A phenylalanine on one strand of the target, a DUF1579 domain-containing protein from an unclassified Sphingomonas, stood out at the binding site: hydrophobic side chains from well-separated stretches of an 82-residue minibinder converged on it. The structures and binding outcomes described here were all predictions, with no experimental affinity data behind them.

Target sequence: MKPLLGRWEAEAVGPDGASTMQCTREFKPVLNGSYIQLSAVWVIGPNRQYEELALFGKGESGLIFHSYTSDGKRSNGVAASALDVDPHAIAFEADMPAGRARMVYWPAGDGAFFFAVESKTKKGWNRFMQHRYTPLPG

Starting binder: MKLKAKPVASSGIDKDAVDEVVIDPDKKDSEGFYKAIIKVPGFDIEAIAIFNPKKDEFVVYATNPSIPGLVVVPKEDLEEAN

The predicted pose of the binder on its target:
Amino acid sequence: MKPLLGRWEAEAVGPDGASTMQCTREFKPVLNGSYIQLSAVWVIGPNRQYEELALFGKGESGLIFHSYTSDGKRSNGVAASALDVDPHAIAFEADMPAGRARMVYWPAGDGAFFFAVESKTKKGWNRFMQHRYTPLPG
Amino acid sequence: MKLKAKPVASSGIDKDAVDEVVIDPDKKDSEGFYKAIIKVPGFDIEAIAIFNPKKDEFVVYATNPSIPGLVVVPKEDLEEAN
Repeated sequence: MKPLLGRWEAEAVGPDGASTMQCTREFKPVLNGSYIQLSAVWVIGPNRQYEELALFGKGESGLIFHSYTSDGKRSNGVAASALDVDPHAIAFEADMPAGRARMVYWPAGDGAFFFAVESKTKKGWNRFMQHRYTPLPG
Repeated sequence: MKLKAKPVASSGIDKDAVDEVVIDPDKKDSEGFYKAIIKVPGFDIEAIAIFNPKKDEFVVYATNPSIPGLVVVPKEDLEEAN
């Protein structure tokens, strides 16, 4: 997970240019480096903020994570393969409240990374979300 | 009665991966957002929708904290969901 360490930003912008969603993700070592913490925030206007806090650590069979979100829900996941996406992909499979998902991070060039979420279907993984995260000073 | 439409635009979310957007006109919050769902194969994304009167369309923001993004549905495309 070393390539993901730091602070990152992305934006969703509607076709009117004014309907926006500002997104940040921060990955940092915590608890003497035993875990990597994710802090994710996205904002819709001045009064709507949504947050995720997660810990990534070594489980019995590889990396695992536990995630808690501002809507009071939680999910967990295990390290997964996404070589179909990129040879350097970092991926997790998770049971989220909305269904089974694969979360995939891979290099986007220029120090950026892509983050995608895909749903499990009968035909395999269906990608429905992708953002390009660029580094923030930090 | 819930309303449904296909999205015509998106950002972050791939509109072509969306089966339909469902908006509940009976569940409006104090800031004018309606409860909504963005349906993709195998995954229902909780969302909120706000009306843009200049464009006669709803902007629908995903509120699942791990899945940020938005889609747009024209008001004229909304039909009753069964």

That phenylalanine was target F128, surrounded by binder A17, V40, F43, I45 and I67. The binder loop from P65 to P68 lay against the target's strands, and binder D29 and E31 formed salt bridges with target R48. Each step made a substitution in the incumbent, the best design up to that point.

## Step 1: P41Q

Binder P41, in a loop, packed against target N126 and made a backbone hydrogen bond to target S119. What was modeled here was P41Q, and it appeared to leave binding essentially unaffected, so the starting design remained the incumbent.

The glutamine also hydrogen-bonded to target S119, though it no longer touched N126. This suggested that the proline ring was dispensable as long as a polar link survived.

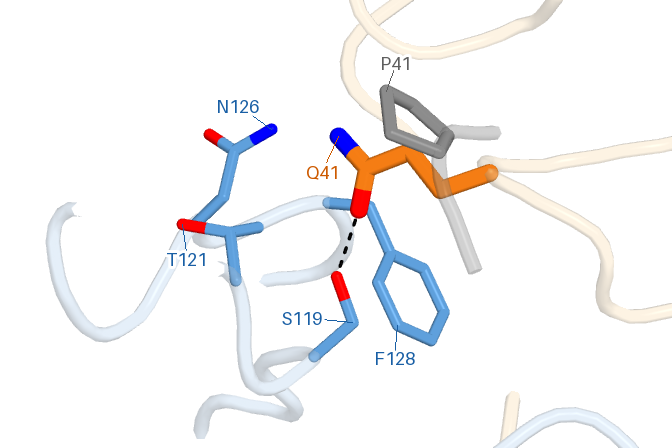
Binder P41Q near target S119, T121, N126 and F128, with the old side chain in gray, the new one in orange and target residues in blue. Only one of the repeated predictions is pictured each time, with dashes for its possible hydrogen bonds; the text follows the consensus of the predictions, so the two can differ.

## Step 2: Y61L

Binder Y61 projected from a strand onto target M21 and I44. Consider Y61L, which worsened predicted binding and was set aside.

Leucine kept target I44 but exchanged M21 for W42, while binder A9 and S11 lost their packing on target A12, V13 and P15. A shorter aliphatic side chain probably could not span the patch as the tyrosine ring had.

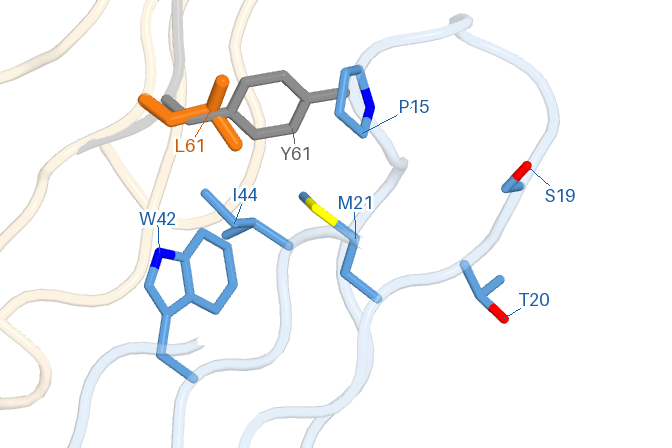
Binder Y61L among target P15, M21, W42 and I44.

## Step 3: L70A

Binder L70, on a strand, rested against target A12 and G14. For L70A, predicted affinity was about unaltered, and the incumbent kept its leucine.

Alanine touched target P15 instead, and binder S11 shifted its packing to target G14, P15 and M21. That rearrangement may have compensated for the smaller side chain.

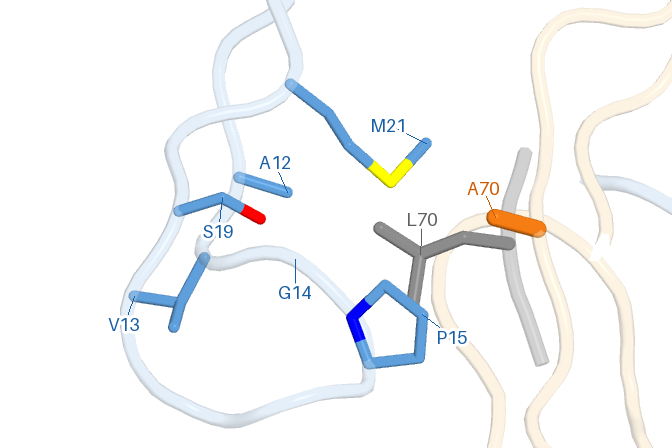
Binder L70A beside target A12, G14, P15 and M21.

## Step 4: I48V

Binder I48, another strand residue, leaned on target R48. With I48V, predicted binding improved relative to the incumbent, and the valine was carried forward.

Valine only grazed target I44, R48 and Y50. Elsewhere, binder P65 moved from target W42 onto Y50 and E52, and binder N52 and V59 lost their respective contacts with target D16 and S19. Trimming the side chain may have let the binder seat differently, although the valine's own contacts did not explain the gain.

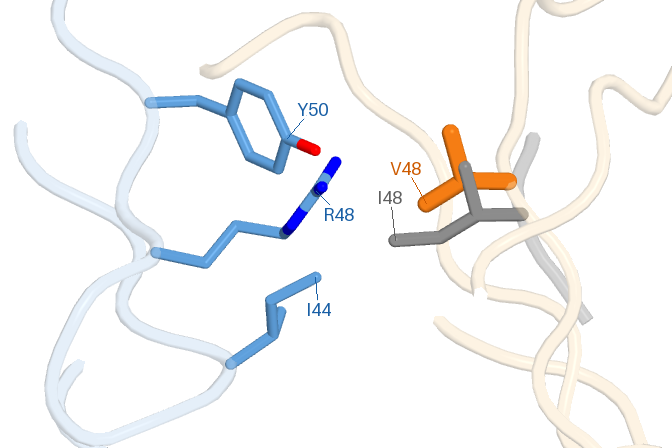
Binder I48V beside target I44, R48 and Y50.

## Step 5: E46R

The charge at a binder strand position was reversed by E46R, where the glutamate had formed a salt bridge with target K73. The computed outcome was a decline in binding, and the incumbent stood.

Arginine paired with target D71 instead, while binder P65 lost its packing against target Y50, E51 and E52. In this model, exchanging one salt bridge for another apparently did not make up for the loosened loop.

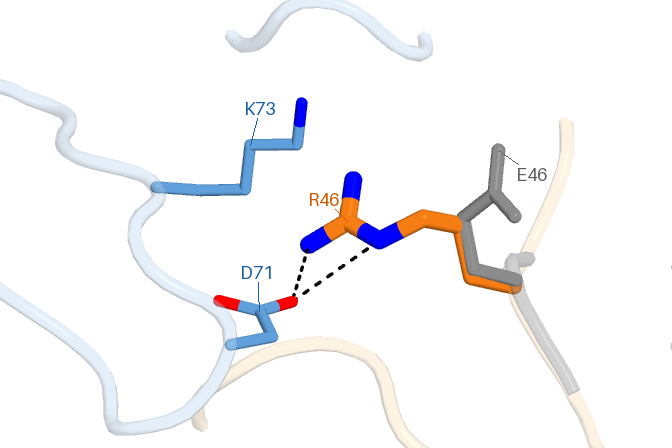
Binder E46R with target D71 and K73.

## Step 6: L70F

In the incumbent, binder L70 now lay against target G14, P15 and M21. The substitution modeled was L70F, and it appeared to enhance binding, so it joined I48V in a new incumbent.

Phenylalanine kept the same partners, and its flat ring plausibly covered the target's glycine and proline more fully. Binder P65 also gained a backbone hydrogen bond to target R25, and binder P68 settled against target H131, although binder S11 lost its hydrogen bond to target V13.

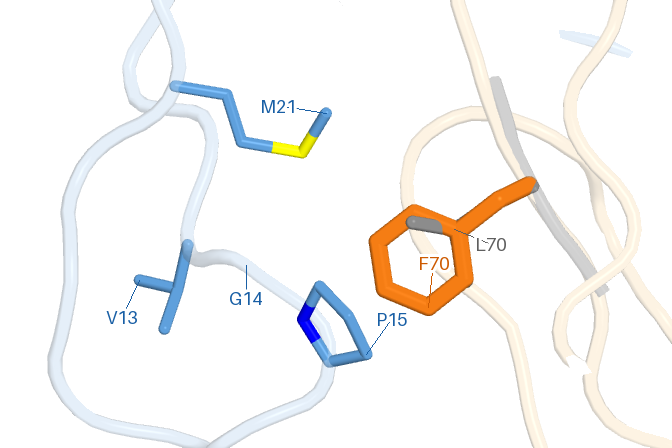
Binder L70F next to target V13, G14, P15 and M21.

## Step 7: S66L

Binder S66, in the loop lying on the target's strands, hydrogen-bonded to target E52. Consider S66L, which made predicted binding far worse and was discarded.

Leucine found hydrophobic company in target M96 and F115, but it also pressed against E52. The likely cost was covering a carboxylate while taking away its hydrogen-bond partner.

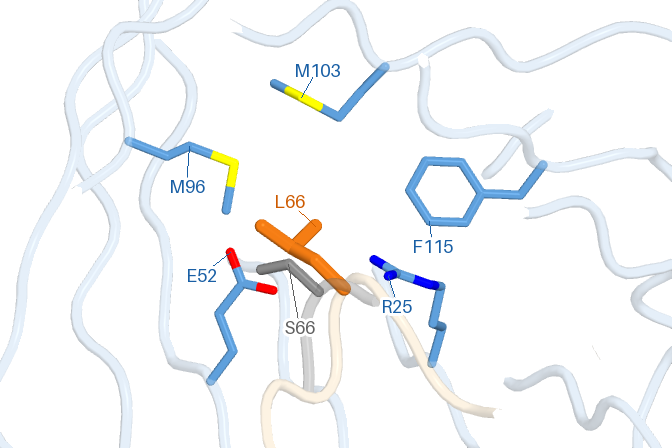
Binder S66L among target R25, E52, M96 and F115.

## Step 8: P65N

In the same loop, binder P65 nestled against target Y50, E51, E52 and T69, with its backbone bonded to target R25. For P65N, predicted affinity was severely compromised, and the proline stayed.

Asparagine held only target T69, through packing and a hydrogen bond, and binder I67 came away from target M129. Proline probably supplied both a compact nonpolar surface and a constraint on the loop's shape, which a flexible amide could not replace.

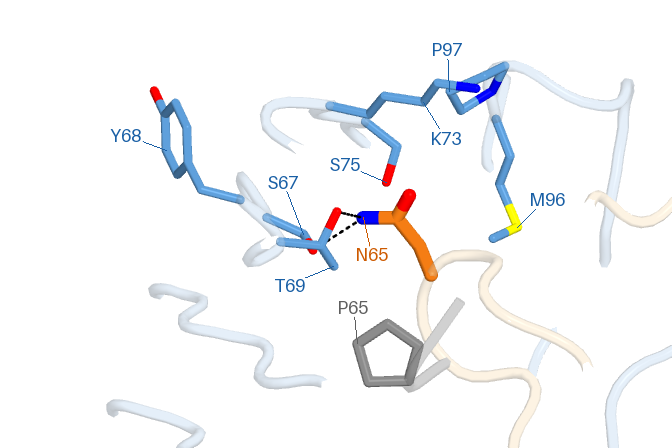
Binder P65N, with the old binder laid onto the new pose, near target Y68, T69, K73 and M96.

## Step 9: A62E

Binder A62, on a strand, met target W42 through a backbone hydrogen bond. With A62E, computed binding deteriorated sharply relative to the incumbent, which was retained.

The backbone bond survived and the glutamate gained no partner, while binder P68 lost its packing on target M129 and H131. A larger, charged side chain may have disturbed the neighboring loop, though that evidence was indirect.

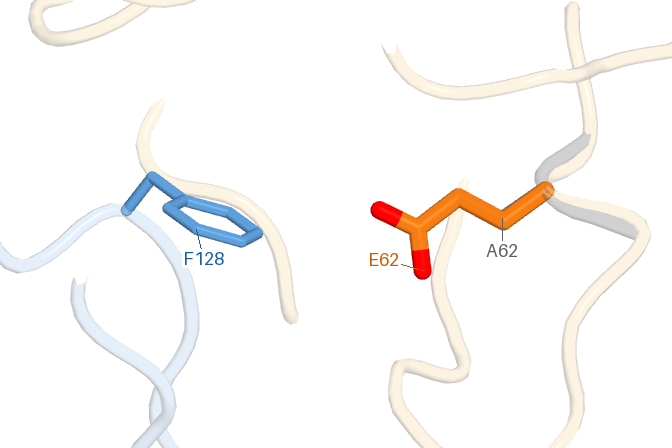
Binder A62E shown with target F128.

## Step 10: G12E

A binder loop received G12E, at a glycine that hydrogen-bonded backbone to backbone with target Q130. The predicted outcome was a steep decline in binding, so the glycine was kept.

Glutamate lay against target H131, but the bond to Q130 was gone. Glycine's small size and conformational freedom probably allowed the main chains to pair here.

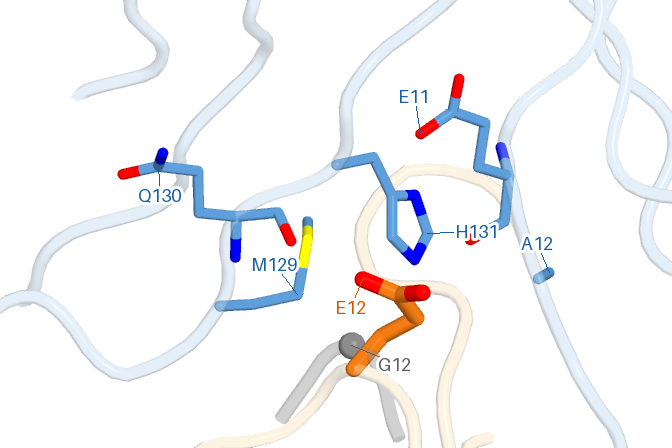
Binder G12E beside target M129, Q130 and H131.

## Step 11: P41W

Binder P41 still touched target N126 and bonded through its backbone to target S119. This time P41W was modeled, and it appeared to impair binding, leaving the incumbent in place.

Tryptophan rested on target T121 and made neither original contact, and binder F43 slipped off target G99. Since the tolerated glutamine had kept a bond to target S119, losing that link to a bulky ring was a plausible cause.

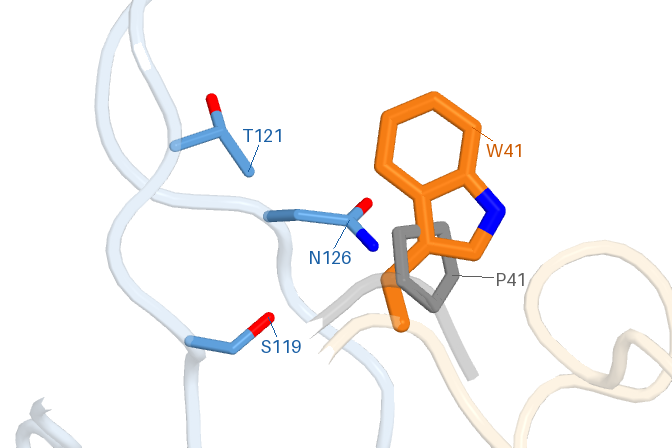
Binder P41W near target S119, T121 and N126.

## Step 12: G69S

Binder G69, a loop residue, made only glancing contact with target W42 and H131. Consider G69S, which weakened predicted binding and was not kept.

Serine was similarly peripheral, brushing target W42 and M129, so the contacts offered little explanation. The loop may have needed a backbone conformation that came more easily to glycine.

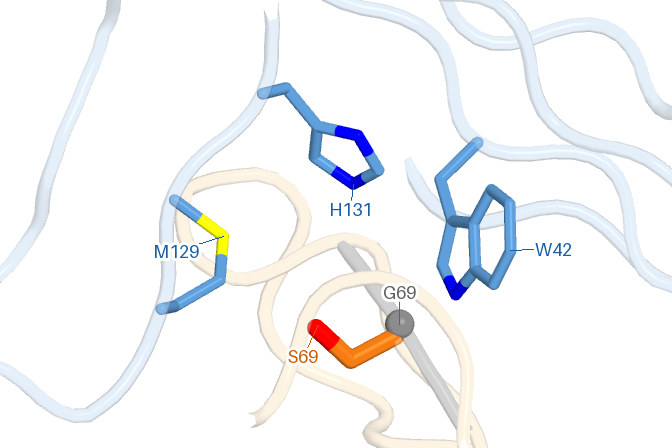
Binder G69S near target W42, M129 and H131.

## Step 13: I45K

Binder I45 reached from a strand into the cluster around target F128. For I45K, expected affinity was compromised, and the isoleucine remained.

Lysine made no consistent contact with the target. Its charged tip presumably favored solvent, leaving part of the hydrophobic cover on target F128 missing.

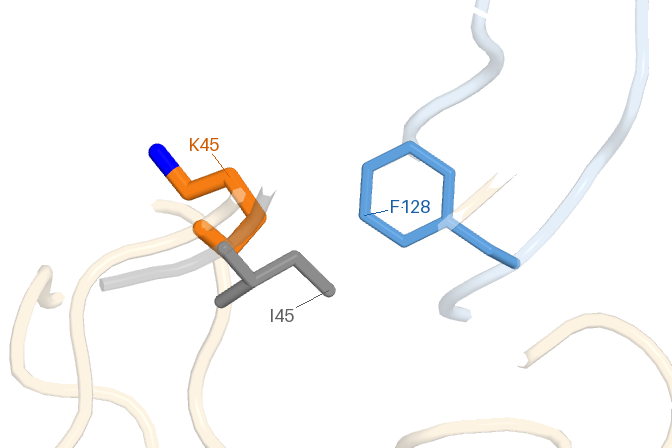
Binder I45K beside target F128.

## Step 14: F70I

Binder F70 covered target G14, P15 and M21. With F70I, predicted binding deteriorated greatly relative to the incumbent, and the ring was retained.

Isoleucine touched target A12, G14, T20 and M21 but missed P15, and binder A62 lost its backbone bond to target W42. Alanine had earlier matched leucine, so size alone could not explain the series. The ring seemed to offer a particular advantage, while isoleucine's branching close to the backbone may have fitted poorly.

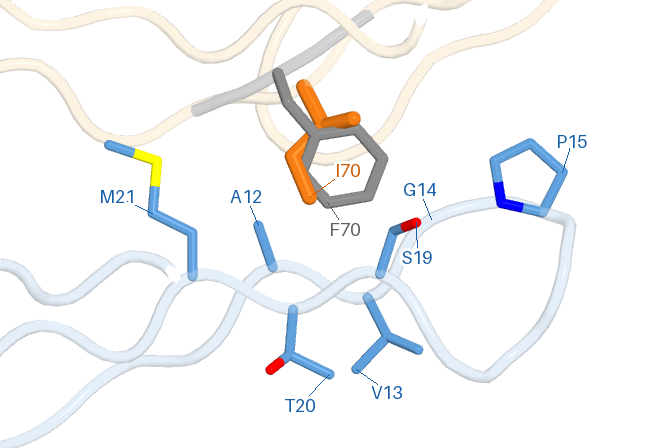
Binder F70I among target A12, G14, P15, T20 and M21.

## Step 15: E46R

The binder again received E46R, this time with the glutamate only just reaching target K73. The computed outcome was an improvement in binding, making I48V/L70F/E46R the incumbent.

Arginine formed the salt bridge to target D71 as before, but now also hydrogen-bonded to target T69 and lay along K73, while binder P65 kept its contacts. The only sequence difference from step 5 was L70F, which may have steadied a pose that could accommodate the arginine. Binder D14 stopped packing on target F128, as in several rejected designs, so that loss alone was unlikely to explain their declines.

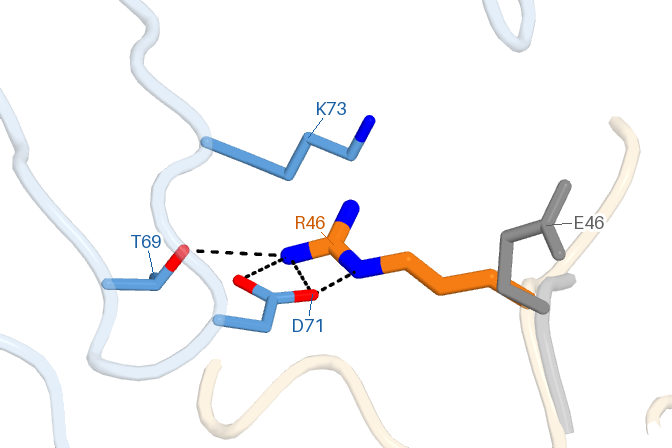
Binder E46R with target T69, D71 and K73.

## Step 16: F33Q

Binder F33, in a loop, sat against target I44 and R48. What was modeled here was F33Q, and it appeared to impair binding severely, so the incumbent was unchanged.

Glutamine merely skimmed target R48 and Y50. Farther away, binder G12 lost its bond to target Q130, and binder F43 left target F128. The ring probably served as a hydrophobic anchor that helped orient the whole binder.

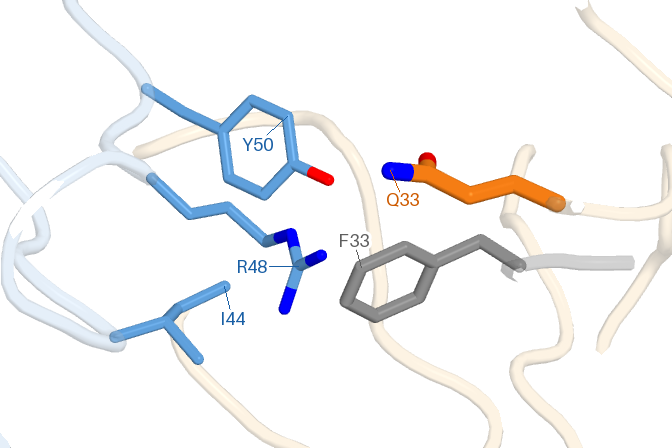
Binder F33Q beside target I44, R48 and Y50.

## The resulting design

The best design overall was E46R/I48V/L70F. Its predicted binding was far better than that of the starting binder, and its interface was modeled with confidence.

Final binder: MKLKAKPVASSGIDKDAVDEVVIDPDKKDSEGFYKAIIKVPGFDIRAVAIFNPKKDEFVVYATNPSIPGFVVVPKEDLEEAN

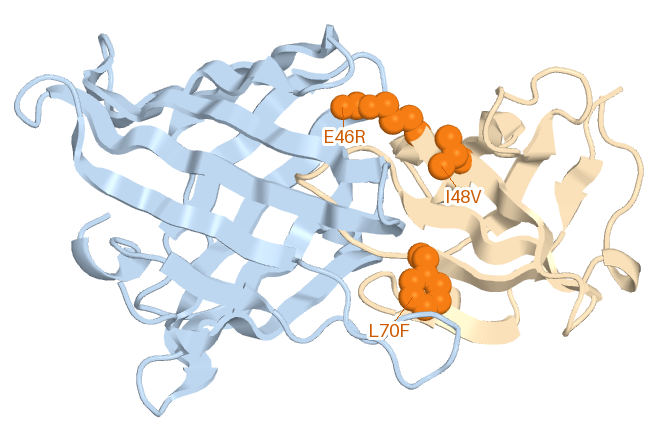
The whole final complex, with the target in pale blue, the binder in pale orange and the substituted binder side chains R46, V48 and F70 as orange spheres.

## What the target wanted

The predictions favored aromatic rings at binder positions 33, 61 and 70: the first against target I44 and R48, the second across target M21 and I44, and the third over target G14, P15 and M21. They also favored a hydrophobic residue at binder 45, against target F128. Binder A17, V40, F43 and I67 completed that cluster but were never varied.

Along the target's strands, the preferred binder had alanine at 62, proline at 65, a serine at 66 to hydrogen-bond with target E52, and glycine at 69. Glycine was also favored at binder 12, where it paired with the backbone of target Q130, and valine was preferred to isoleucine at binder 48. Binder 41 accepted proline or glutamine, both linked to target S119. Arginine at binder 46, facing target T69, D71 and K73, was favored only once F70 was present.

The predictions argued against replacing the aromatic anchors, putting a hydrophobic side chain in place of the serine beside target E52, adding tryptophan's bulk at binder 41, introducing the charges tried at binder 12, 45 and 62, or giving up binder P65 or G69.